# Fitting an antibody to a Lysobacter helix-turn-helix regulator

The surface this antibody covers is a short helix and the loops on either side of it. It offers aromatic and aliphatic side chains to lean on, exposed backbone for hydrogen bonds, and charges of both signs. It belongs to a helix-turn-helix transcriptional regulator from Lysobacter, and the binder is an Fv made of VH and VL.

Target sequence: MTARTTRRCALQRQTELSRLFWAAPDAALLDRRTAAAGLGYTVAWLEAVAGRGEGPSYTRIGRRIRYRKADVLAWLARHGERVTPSDEGVR

Starting design: VH: DVKLVESGGGLVKLGGSLKLSCAASGFTFSSYNMSWVRQTPEKRLELVAVIESDGSSTYYPDTVKGRFTISRDNAQNTLYLQMSSLKSEDTALYYCARLRPGLFGGMDYWGQGTTLTVSS VL: DVVMTQTPLSLPVSLGDQASISCRSSQSLQLNENSSALHWYLQKPGQSPKLLIYKASNRASGVPDRFSGSGSGTDFTLKISRVEAEDLGVYFCSQDLRWPITFGGGTKLEIK

The predicted pose of the binder on its target:
Amino acid sequence: MTARTTRRCALQRQTELSRLFWAAPDAALLDRRTAAAGLGYTVAWLEAVAGRGEGPSYTRIGRRIRYRKADVLAWLARHGERVTPSDEGVR
Amino acid sequence: DVKLVESGGGLVKLGGSLKLSCAASGFTFSSYNMSWVRQTPEKRLELVAVIESDGSSTYYPDTVKGRFTISRDNAQNTLYLQMSSLKSEDTALYYCARLRPGLFGGMDYWGQGTTLTVSS
Amino acid sequence: DVVMTQTPLSLPVSLGDQASISCRSSQSLQLNENSSALHWYLQKPGQSPKLLIYKASNRASGVPDRFSGSGSGTDFTLKISRVEAEDLGVYFCSQDLRWPITFGGGTKLEIK
């Protein structure tokens, strides 16, 4: 196994999870990994924003964290990036 | 111009207390998350505390949790660090630092620092 | 805690040389396909740190284009294309993806 092969497998997984996110109905409950992929971010990013009280709303079902697709989309609509070429900021 | 000026450092005995201040100017203070970072005599940088722009949440590493309190007065554009139960390991140059807007953008402005020395 | 390891500890150069400083993190700092929560600071002698590069490759305001950052995941590099006297000092990398925010041990850029 090479570093190039490992990176290619990770890209395939991200693409597959993003596809699952977008194919899901708006009422679907998605795990953190799938929600992050739909947003184009890593699980680590989503965990970090959640720990800071930011990011999409989620629910706890037992030991599991679930994101409703509709809530992820609502968050994206409120926080969708309008990037000015000079700097980057997140609210 | 963004300016951060720390004050209140000094010599304190083991177990003692001290409150640091940071006067902010040149930007809308209430719009920025703020932090304290210290530089040890060995020149290593260590996070001490973070406070959100409205003061609603504070965060501490385990090394200072329960002993240090970060606070802010947005009307006076001032950041504070209340330190208690001081240990020799707390000897350092303490910087006030502004976090870039958004998350994961680093600390874009730092003050000149104020020195705390903890003696036995 | 995420451990940040910088190499070299000291980097002697002649003015006009290219300099390259490495930072490695114990965990991935990737935010998305194109960015990482890795930042570079310069502390000039007798001064406080100043932000040079944020999110691995973005120059902070006022930073000359001879400074460039690259890398992703766990391996990052800061390059200075032509070292000037004002570039001397200690360079620190830092991550803010995982609590607590941590810093590298520093790399001292000095004239040989």
């Amino acid at each position: 196994m090479t570093a190039r092969t490992t990176r290619r497998c990770a890209l395939q997984r991200q693409t597959e999870l993003s596809r699952l996110f977008w194919a899901a109905p708006d009422a679907a409950l998605l795990d953190r990994r799938t929600a992050a992929a739909g947003l184009g971010y890593t699980v680590a990013w989503l965990e970090a924003v959640a720990g800071r009280g930011e990011g999409p709303s989620y629910t706890r079902i037992g030991r599991r964290i679930r994101y409703r697709k509709a809530d992820v989309l609502a968050w994206l609509a409120r926080h969708g990036e309008r990037v000015t070429p000079s700097d980057e900021g997140v609210r | 111009d963004v300016k951060l000026v720390e004050s209140g450092g000094g010599l304190v005995k083991l177990g003692g207390s001290l409150k640091l201040s940071c006067a902010a100017s040149g930007f809308t203070f209430s719009s920025y998350n703020m932090s304290w970072v210290r530089q040890t005599p060995e020149k290593r940088l260590e996070l001490v505390a973070v406070i959100e722009s409205d003061g609603s949440s504070t965060y501490y590493p385990d090394t200072v949790k329960g002993r240090f309190t970060i606070s802010r007065d947005n009307a006076q554009n001032t950041l504070y660090l209340q330190m208690s139960s001081l240990k020799s390991e707390d000897t350092a140059l303490y910087y006030c630092a502004r976090l870039r807007p958004g998350l994961f953008g680093g600390m874009d402005y730092w003050g000149q620092g104020t020195t705390l020395t903890v003696s036995s | 805690d995420v451990v940040m390891t910088q190499t070299p500890l000291s980097l002697p150069v002649s003015l006009g040389d290219q300099a390259s400083i490495s930072c490695r993190s114990s965990q991935s700092l990737q935010l998305n396909e194109n960015s990482s929560a890795l930042h570079w600071y310069l502390q000039k002698p007798g001064q406080s740190p100043k932000l040079l590069i944020y999110k691995a490759s973005n120059r902070a305001s006022g930073v000359p284009d001879r400074f460039s950052g690259s890398g992703s995941g766990t391996d990052f590099t800061l390059k200075i294309s032509r070292v000037e006297a004002e570039d001397l000092g200690v360079y620190f990398c830092s991550q803010d993806l995982r609590w607590p925010i941590t810093f590298g041990g520093g790399t001292k850029l000095e004239i040989k």

Nothing here is measured in a lab: the structures are predicted, and each effect is judged by the prediction model's score for the interface. Numbering runs sequentially along each chain, and binder residues carry a VH or VL label. Each candidate is made from, and compared with, the best design so far, called the baseline.

At the start, CDR-H3 rests on the target's helix around Trp45 and Val49. CDR-L1 follows the loop at the target's Tyr41 and Thr42, while CDR-L3 meets its Ala44, Glu47 and Arg52.

## The rim of the site

Candidate 1 combines VH N33K with VL E33L and is computed to be favorable. In CDR-H1, VH Asn33 has no steady partner, whereas the longer, positive lysine forms a salt bridge with target Glu54. In CDR-L1, VL Glu33 only grazes target Gly40, while leucine finds a nonpolar partner in target Leu11. Either could explain the gain, and both enter the baseline.

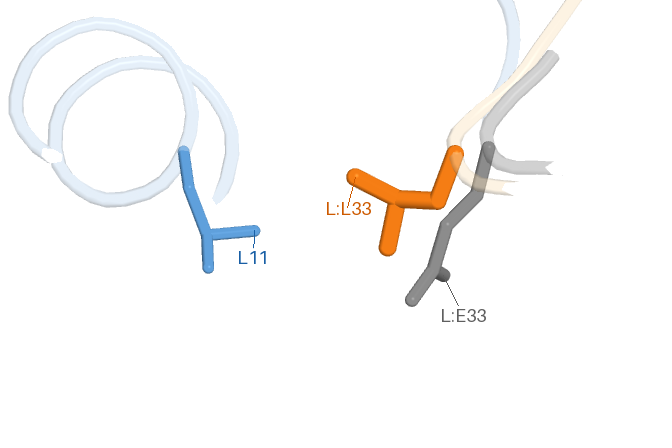
VL E33L beside target Leu11, with the old side chain in gray, the new one in orange and target residues in blue. Here and below, any dashes link polar atoms that lie close in one sampled model; some don't hold up in repeat predictions, and the text doesn't count them.

## Around target Tyr41 and Trp45

Candidate 2, VL N32Y with VL D96E, is far inferior by the score. In the baseline, VL Asn32 lies against target Tyr41, and VL Asp96 in CDR-L3 has a backbone hydrogen bond with target Arg52. Both replacements are larger and may crowd these contacts, but the model cannot place the variant reliably enough to show it.

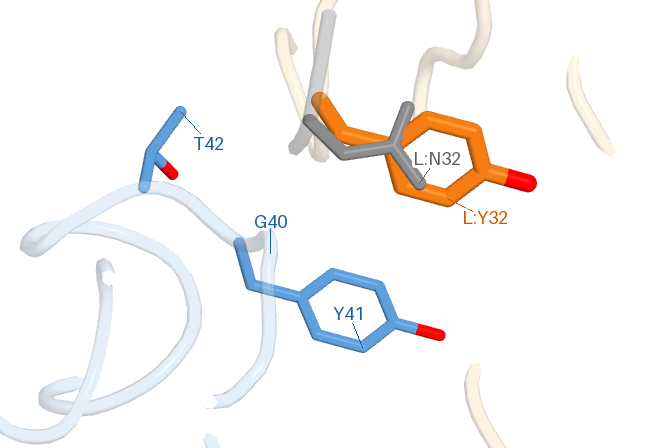
VL N32Y with target Gly40, Tyr41 and Thr42.

Candidate 3 introduces VH L103F and VL L31F, a pair computed to be strongly unfavorable. VH Leu103 in CDR-H3 normally sits against target Val49 and Glu54. VL Leu31 touches target Trp45 and pairs its backbone with that of target Thr42. No dependable arrangement emerges with the phenylalanines, perhaps because a rigid ring is too bulky at one or both sites.

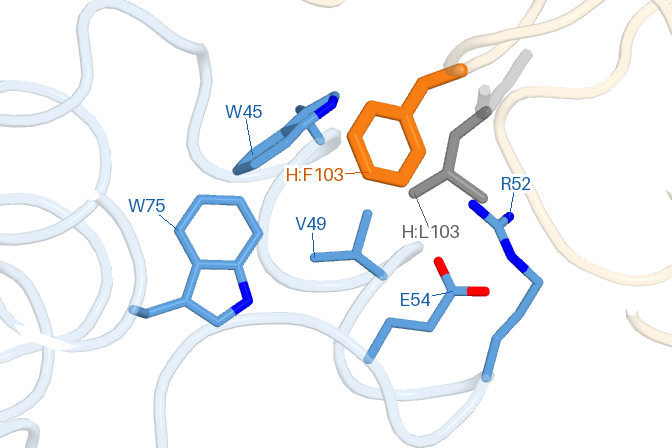
VH L103F among target Trp45, Val49, Arg52, Glu54 and Trp75.

With VH F104V and VH Y109Q, candidate 4 is much inferior by the score. Of these CDR-H3 residues, VH Phe104 spans target Trp45, Ala48, Val49 and Arg52, while VH Tyr109 has no lasting target contact. Valine may be too short to cover the helix, although the variant's placement is uncertain and the glutamine could act indirectly.

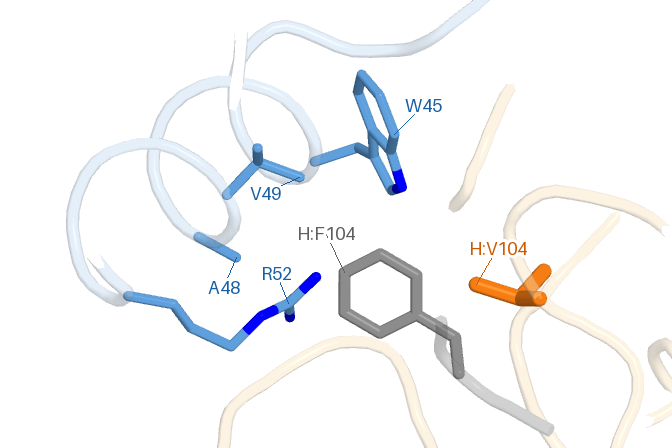
VH F104V with target Trp45, Ala48, Val49 and Arg52.

Candidate 5 carries VH E52D and VL L31G and is computed to be very unfavorable. VH Glu52 in CDR-H2 sits near the similarly negative target Glu54, and aspartate keeps that charge. Glycine removes the VL side chain that meets target Trp45 and may loosen the backbone paired with target Thr42. Without a trustworthy complex, this remains an inference.

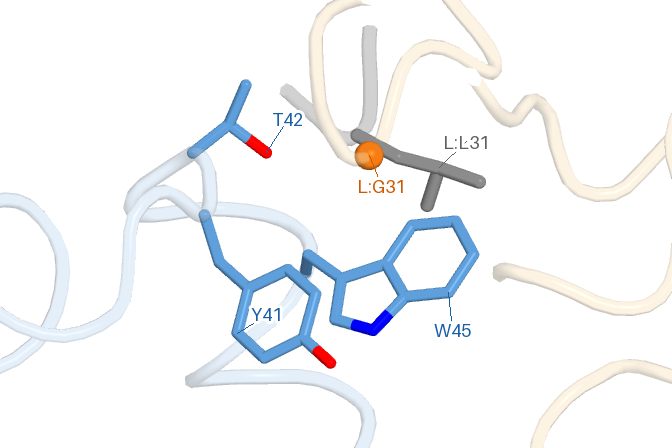
VL L31G near target Tyr41, Thr42 and Trp45.

## Along the helix to target Arg52 and Glu54

Candidate 6 brings together VH F104M and VL L31I, N32S and W99D, and it is superior by the score. The binder shifts, and VH Met104 touches only target Trp45. VL Ile31 keeps the backbone pairing with target Thr42 and the contact with Trp45, and VL Ser32 stays against target Tyr41.

In CDR-L3, where VL Trp99 has no steady partner, aspartate forms a salt bridge with target Arg52. That charge pair is a plausible source of the gain, but no substitution is tested alone. All four join the baseline.

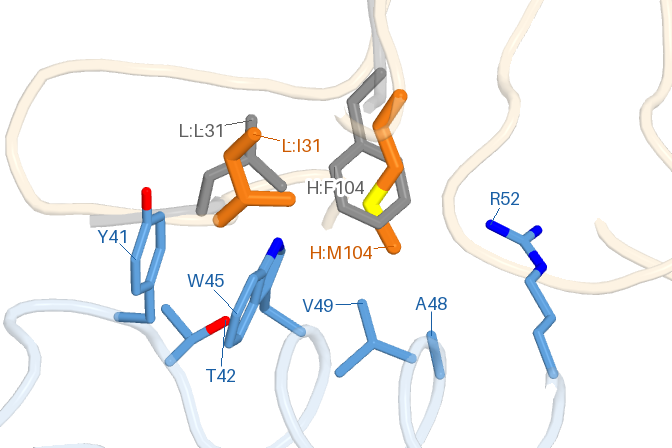
VH F104M and VL L31I with target Tyr41, Thr42, Trp45, Ala48, Val49 and Arg52.

In candidate 7, VH K33S accompanies VL L97F, R98S and D99S, and the set is computed to be strongly unfavorable. The serines remove the charges that link VH Lys33 to target Glu54, VL Arg98 to target Glu47 and VL Asp99 to target Arg52. Phenylalanine also adds bulk where VL Leu97 meets target Ala44. The model finds no convincing fit, plausibly because so much charge pairing disappears.

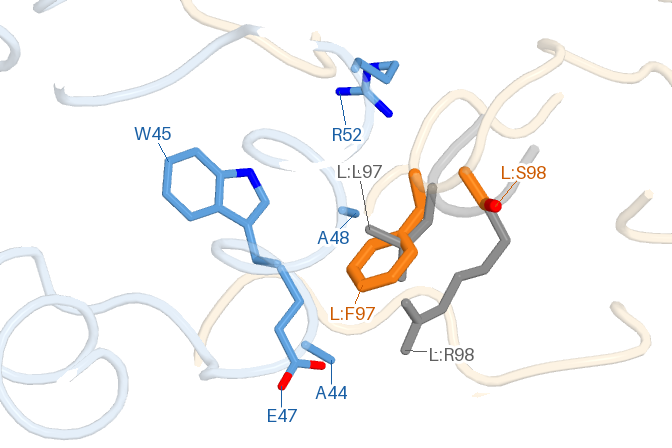
VL L97F and R98S beside target Ala44, Trp45, Glu47, Ala48 and Arg52.

Candidate 8, VH E52K with VH L99N, is computed to be favorable. Lysine replaces the negative charge near target Glu54, rests on target Gly53 and hydrogen bonds to the backbone of target Arg52 and Gly53. An amino group suits the exposed carbonyls at the end of a helix. VH position 99 in CDR-H3 has no steady target contact before or after, so the lysine is the likelier contributor, though unproven. Both substitutions are carried forward.

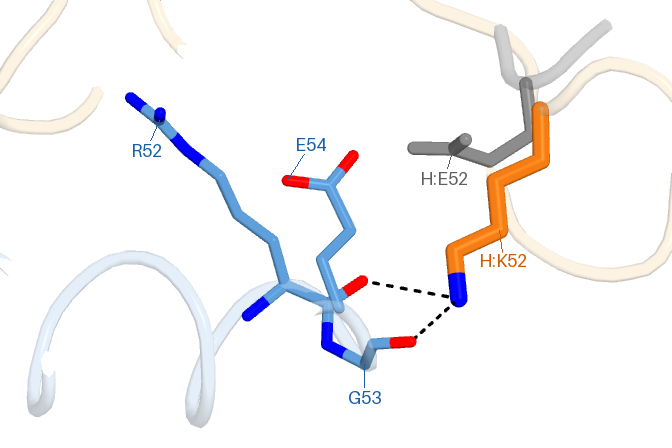
VH E52K next to target Arg52, Gly53 and Glu54.

## The Thr42 loop and the target's nonpolar face

VL I31T and VL L97I make up candidate 9, which is inferior by the score. VL Thr31 keeps its contacts with target Thr42 and Trp45 and adds a hydrogen bond to Thr42. VL Ile97 reaches target Trp45 as well as Ala44. These contacts do not explain the decline.

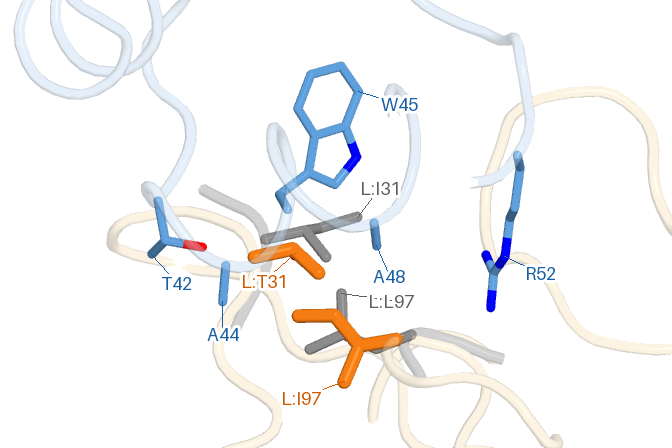
VL I31T and L97I with target Thr42, Ala44, Trp45, Ala48 and Arg52.

Candidate 10 pairs VH M104Y with VL S32F and is far inferior by the score. Rings replace the flexible methionine on target Trp45 and the small serine on target Tyr41, and the predicted placement becomes unreliable. Earlier baselines accommodate phenylalanine at VH 104, so the tyrosine hydroxyl or bulk at VL 32 may be the obstacle.

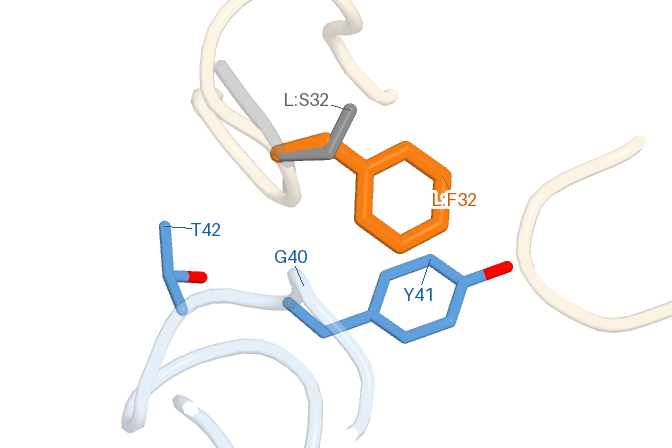
VL S32F near target Gly40, Tyr41 and Thr42, with the variant laid onto the earlier design's pose.

Candidate 11 combines VH L103P with VL S32F, and the result is computed to be very unfavorable. In this baseline, VH Leu103 touches target Trp45, Val49, Glu54 and Trp75, but proline retains only Trp45 and Val49. VH Lys52 also loses its hydrogen bond to the backbone of target Arg52. VL Phe32 contacts target Gly40 as well as Tyr41, so the ring can fit, though that need not mean it helps.

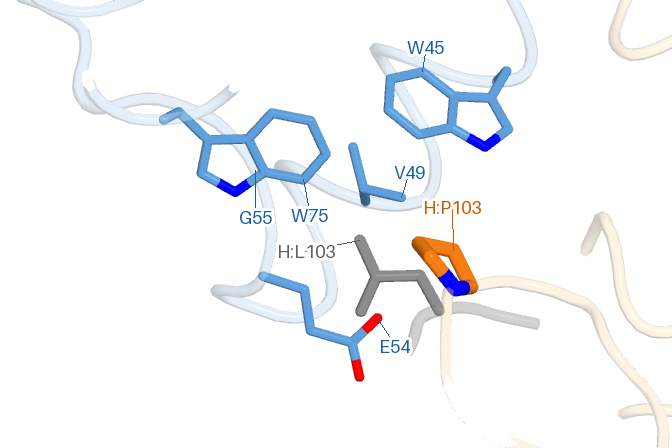
VH L103P among target Trp45, Val49, Glu54, Gly55 and Trp75.

For candidate 12, VL I31P and VL L97A give a much inferior score. Proline lacks the backbone NH that may be needed for pairing with target Thr42, and alanine offers target Ala44 less surface than leucine does. The new contacts cannot be read with confidence.

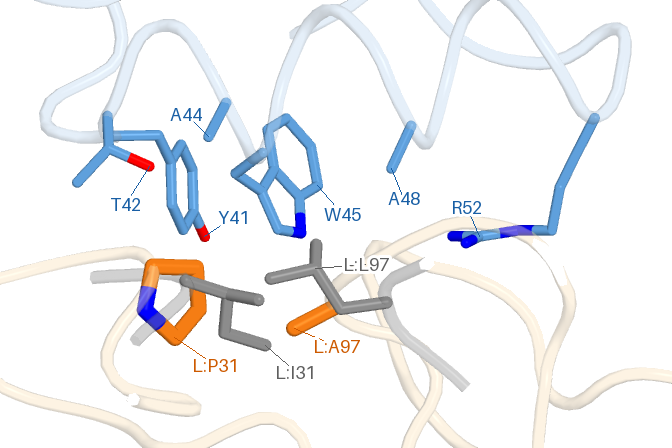
VL I31P and L97A with target Tyr41, Thr42, Ala44, Trp45, Ala48 and Arg52.

Candidate 13, VH L103G plus VL L97W, is computed to be strongly unfavorable. Glycine gives up the leucine's broad contact around target Trp45 and Val49, while tryptophan brings a large ring to the position facing target Ala44. A gap, crowding or both could explain why the model settles on no clear arrangement.

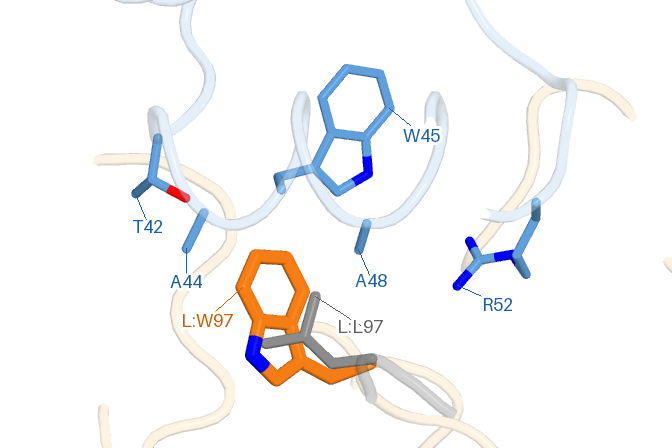
VL L97W near target Thr42, Ala44, Trp45, Ala48 and Arg52.

## CDR-L1 and the charged edge

Candidate 14 restores four starting residues through VH K33N, VH K52E, VL I31L and VL L33E, and it is far inferior by the score. The salt bridge to target Glu54 disappears, and VH Glu52 puts a like charge near it in place of the lysine's hydrogen bonds. The binder shifts, and VH Met104 gains contact with target Ala48.

VL Leu31 keeps the isoleucine's contacts, and VL 33 merely brushes target Gly40 as either leucine or glutamate. Losing the VH lysines therefore seems the likelier cause.

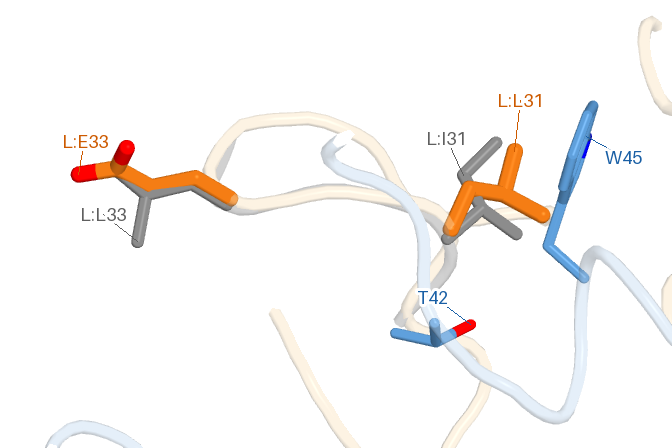
VL I31L and L33E with target Thr42 and Trp45, with the old binder laid onto the new pose.

Candidate 15 has VL I31L and VL D99R and is computed to be unfavorable. Leucine again preserves the contacts with target Thr42 and Trp45. VL Arg99 lies against target Arg52, turning a salt bridge into a meeting of positive charges, which probably accounts for some of the cost. VH Met104 picks up target Ala48, while VH Lys52 loses its hydrogen bond to target Gly53.

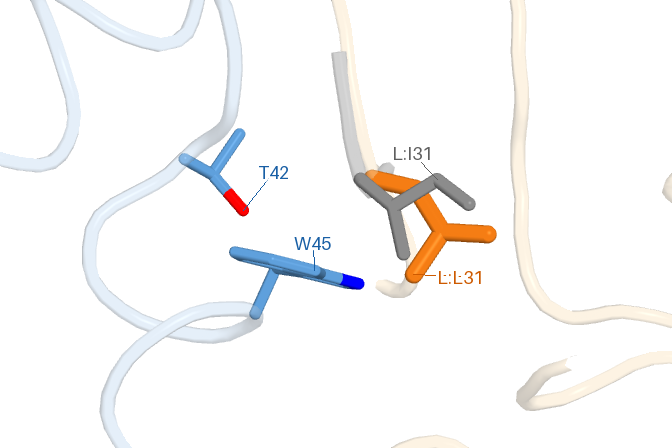
VL I31L beside target Thr42 and Trp45.

## The whole interface

Candidate 8 is the best design overall, carrying VH N33K, E52K, L99N and F104M with VL L31I, N32S, E33L and W99D. It is far superior to the start by the score, and its interface is predicted with moderate confidence.

Final design: VH: DVKLVESGGGLVKLGGSLKLSCAASGFTFSSYKMSWVRQTPEKRLELVAVIKSDGSSTYYPDTVKGRFTISRDNAQNTLYLQMSSLKSEDTALYYCARNRPGLMGGMDYWGQGTTLTVSS VL: DVVMTQTPLSLPVSLGDQASISCRSSQSLQISLNSSALHWYLQKPGQSPKLLIYKASNRASGVPDRFSGSGSGTDFTLKISRVEAEDLGVYFCSQDLRDPITFGGGTKLEIK

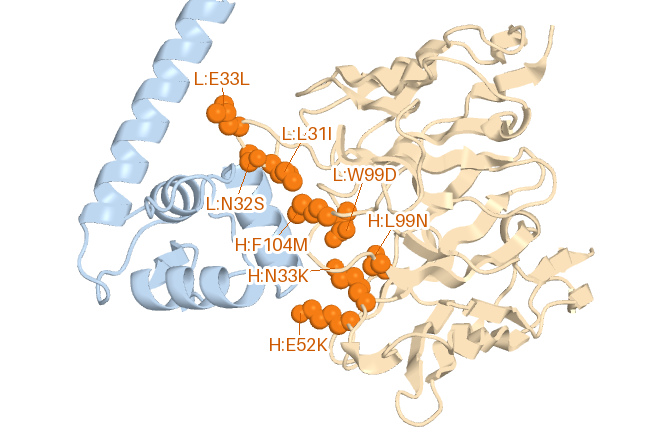
The final complex, with the target in pale blue, the binder in pale orange and side chains that differ from the start as orange spheres.

Because substitutions always come in groups, each position's preference is an inference. At the center, the predictions favor medium-sized nonpolar side chains: VH Leu103, VH Met104 and VL Ile31 around target Trp45, and VL Leu97 on target Ala44. They also favor backbone hydrogen bonds from VL Gln30 and Ile31 to target Thr42, with a small polar residue at VL 32 against target Tyr41.

Around that center, they favor complementary charges: VH Lys33 for target Glu54, VL Arg98 for target Glu47, VL Asp99 for target Arg52, and VH Lys52 for the backbone at the helix end. They disfavor designs with aromatic rings at VL 31, 32 or 97, glycine or proline at VL 31 or VH 103, or like charges facing target Arg52 and Glu54.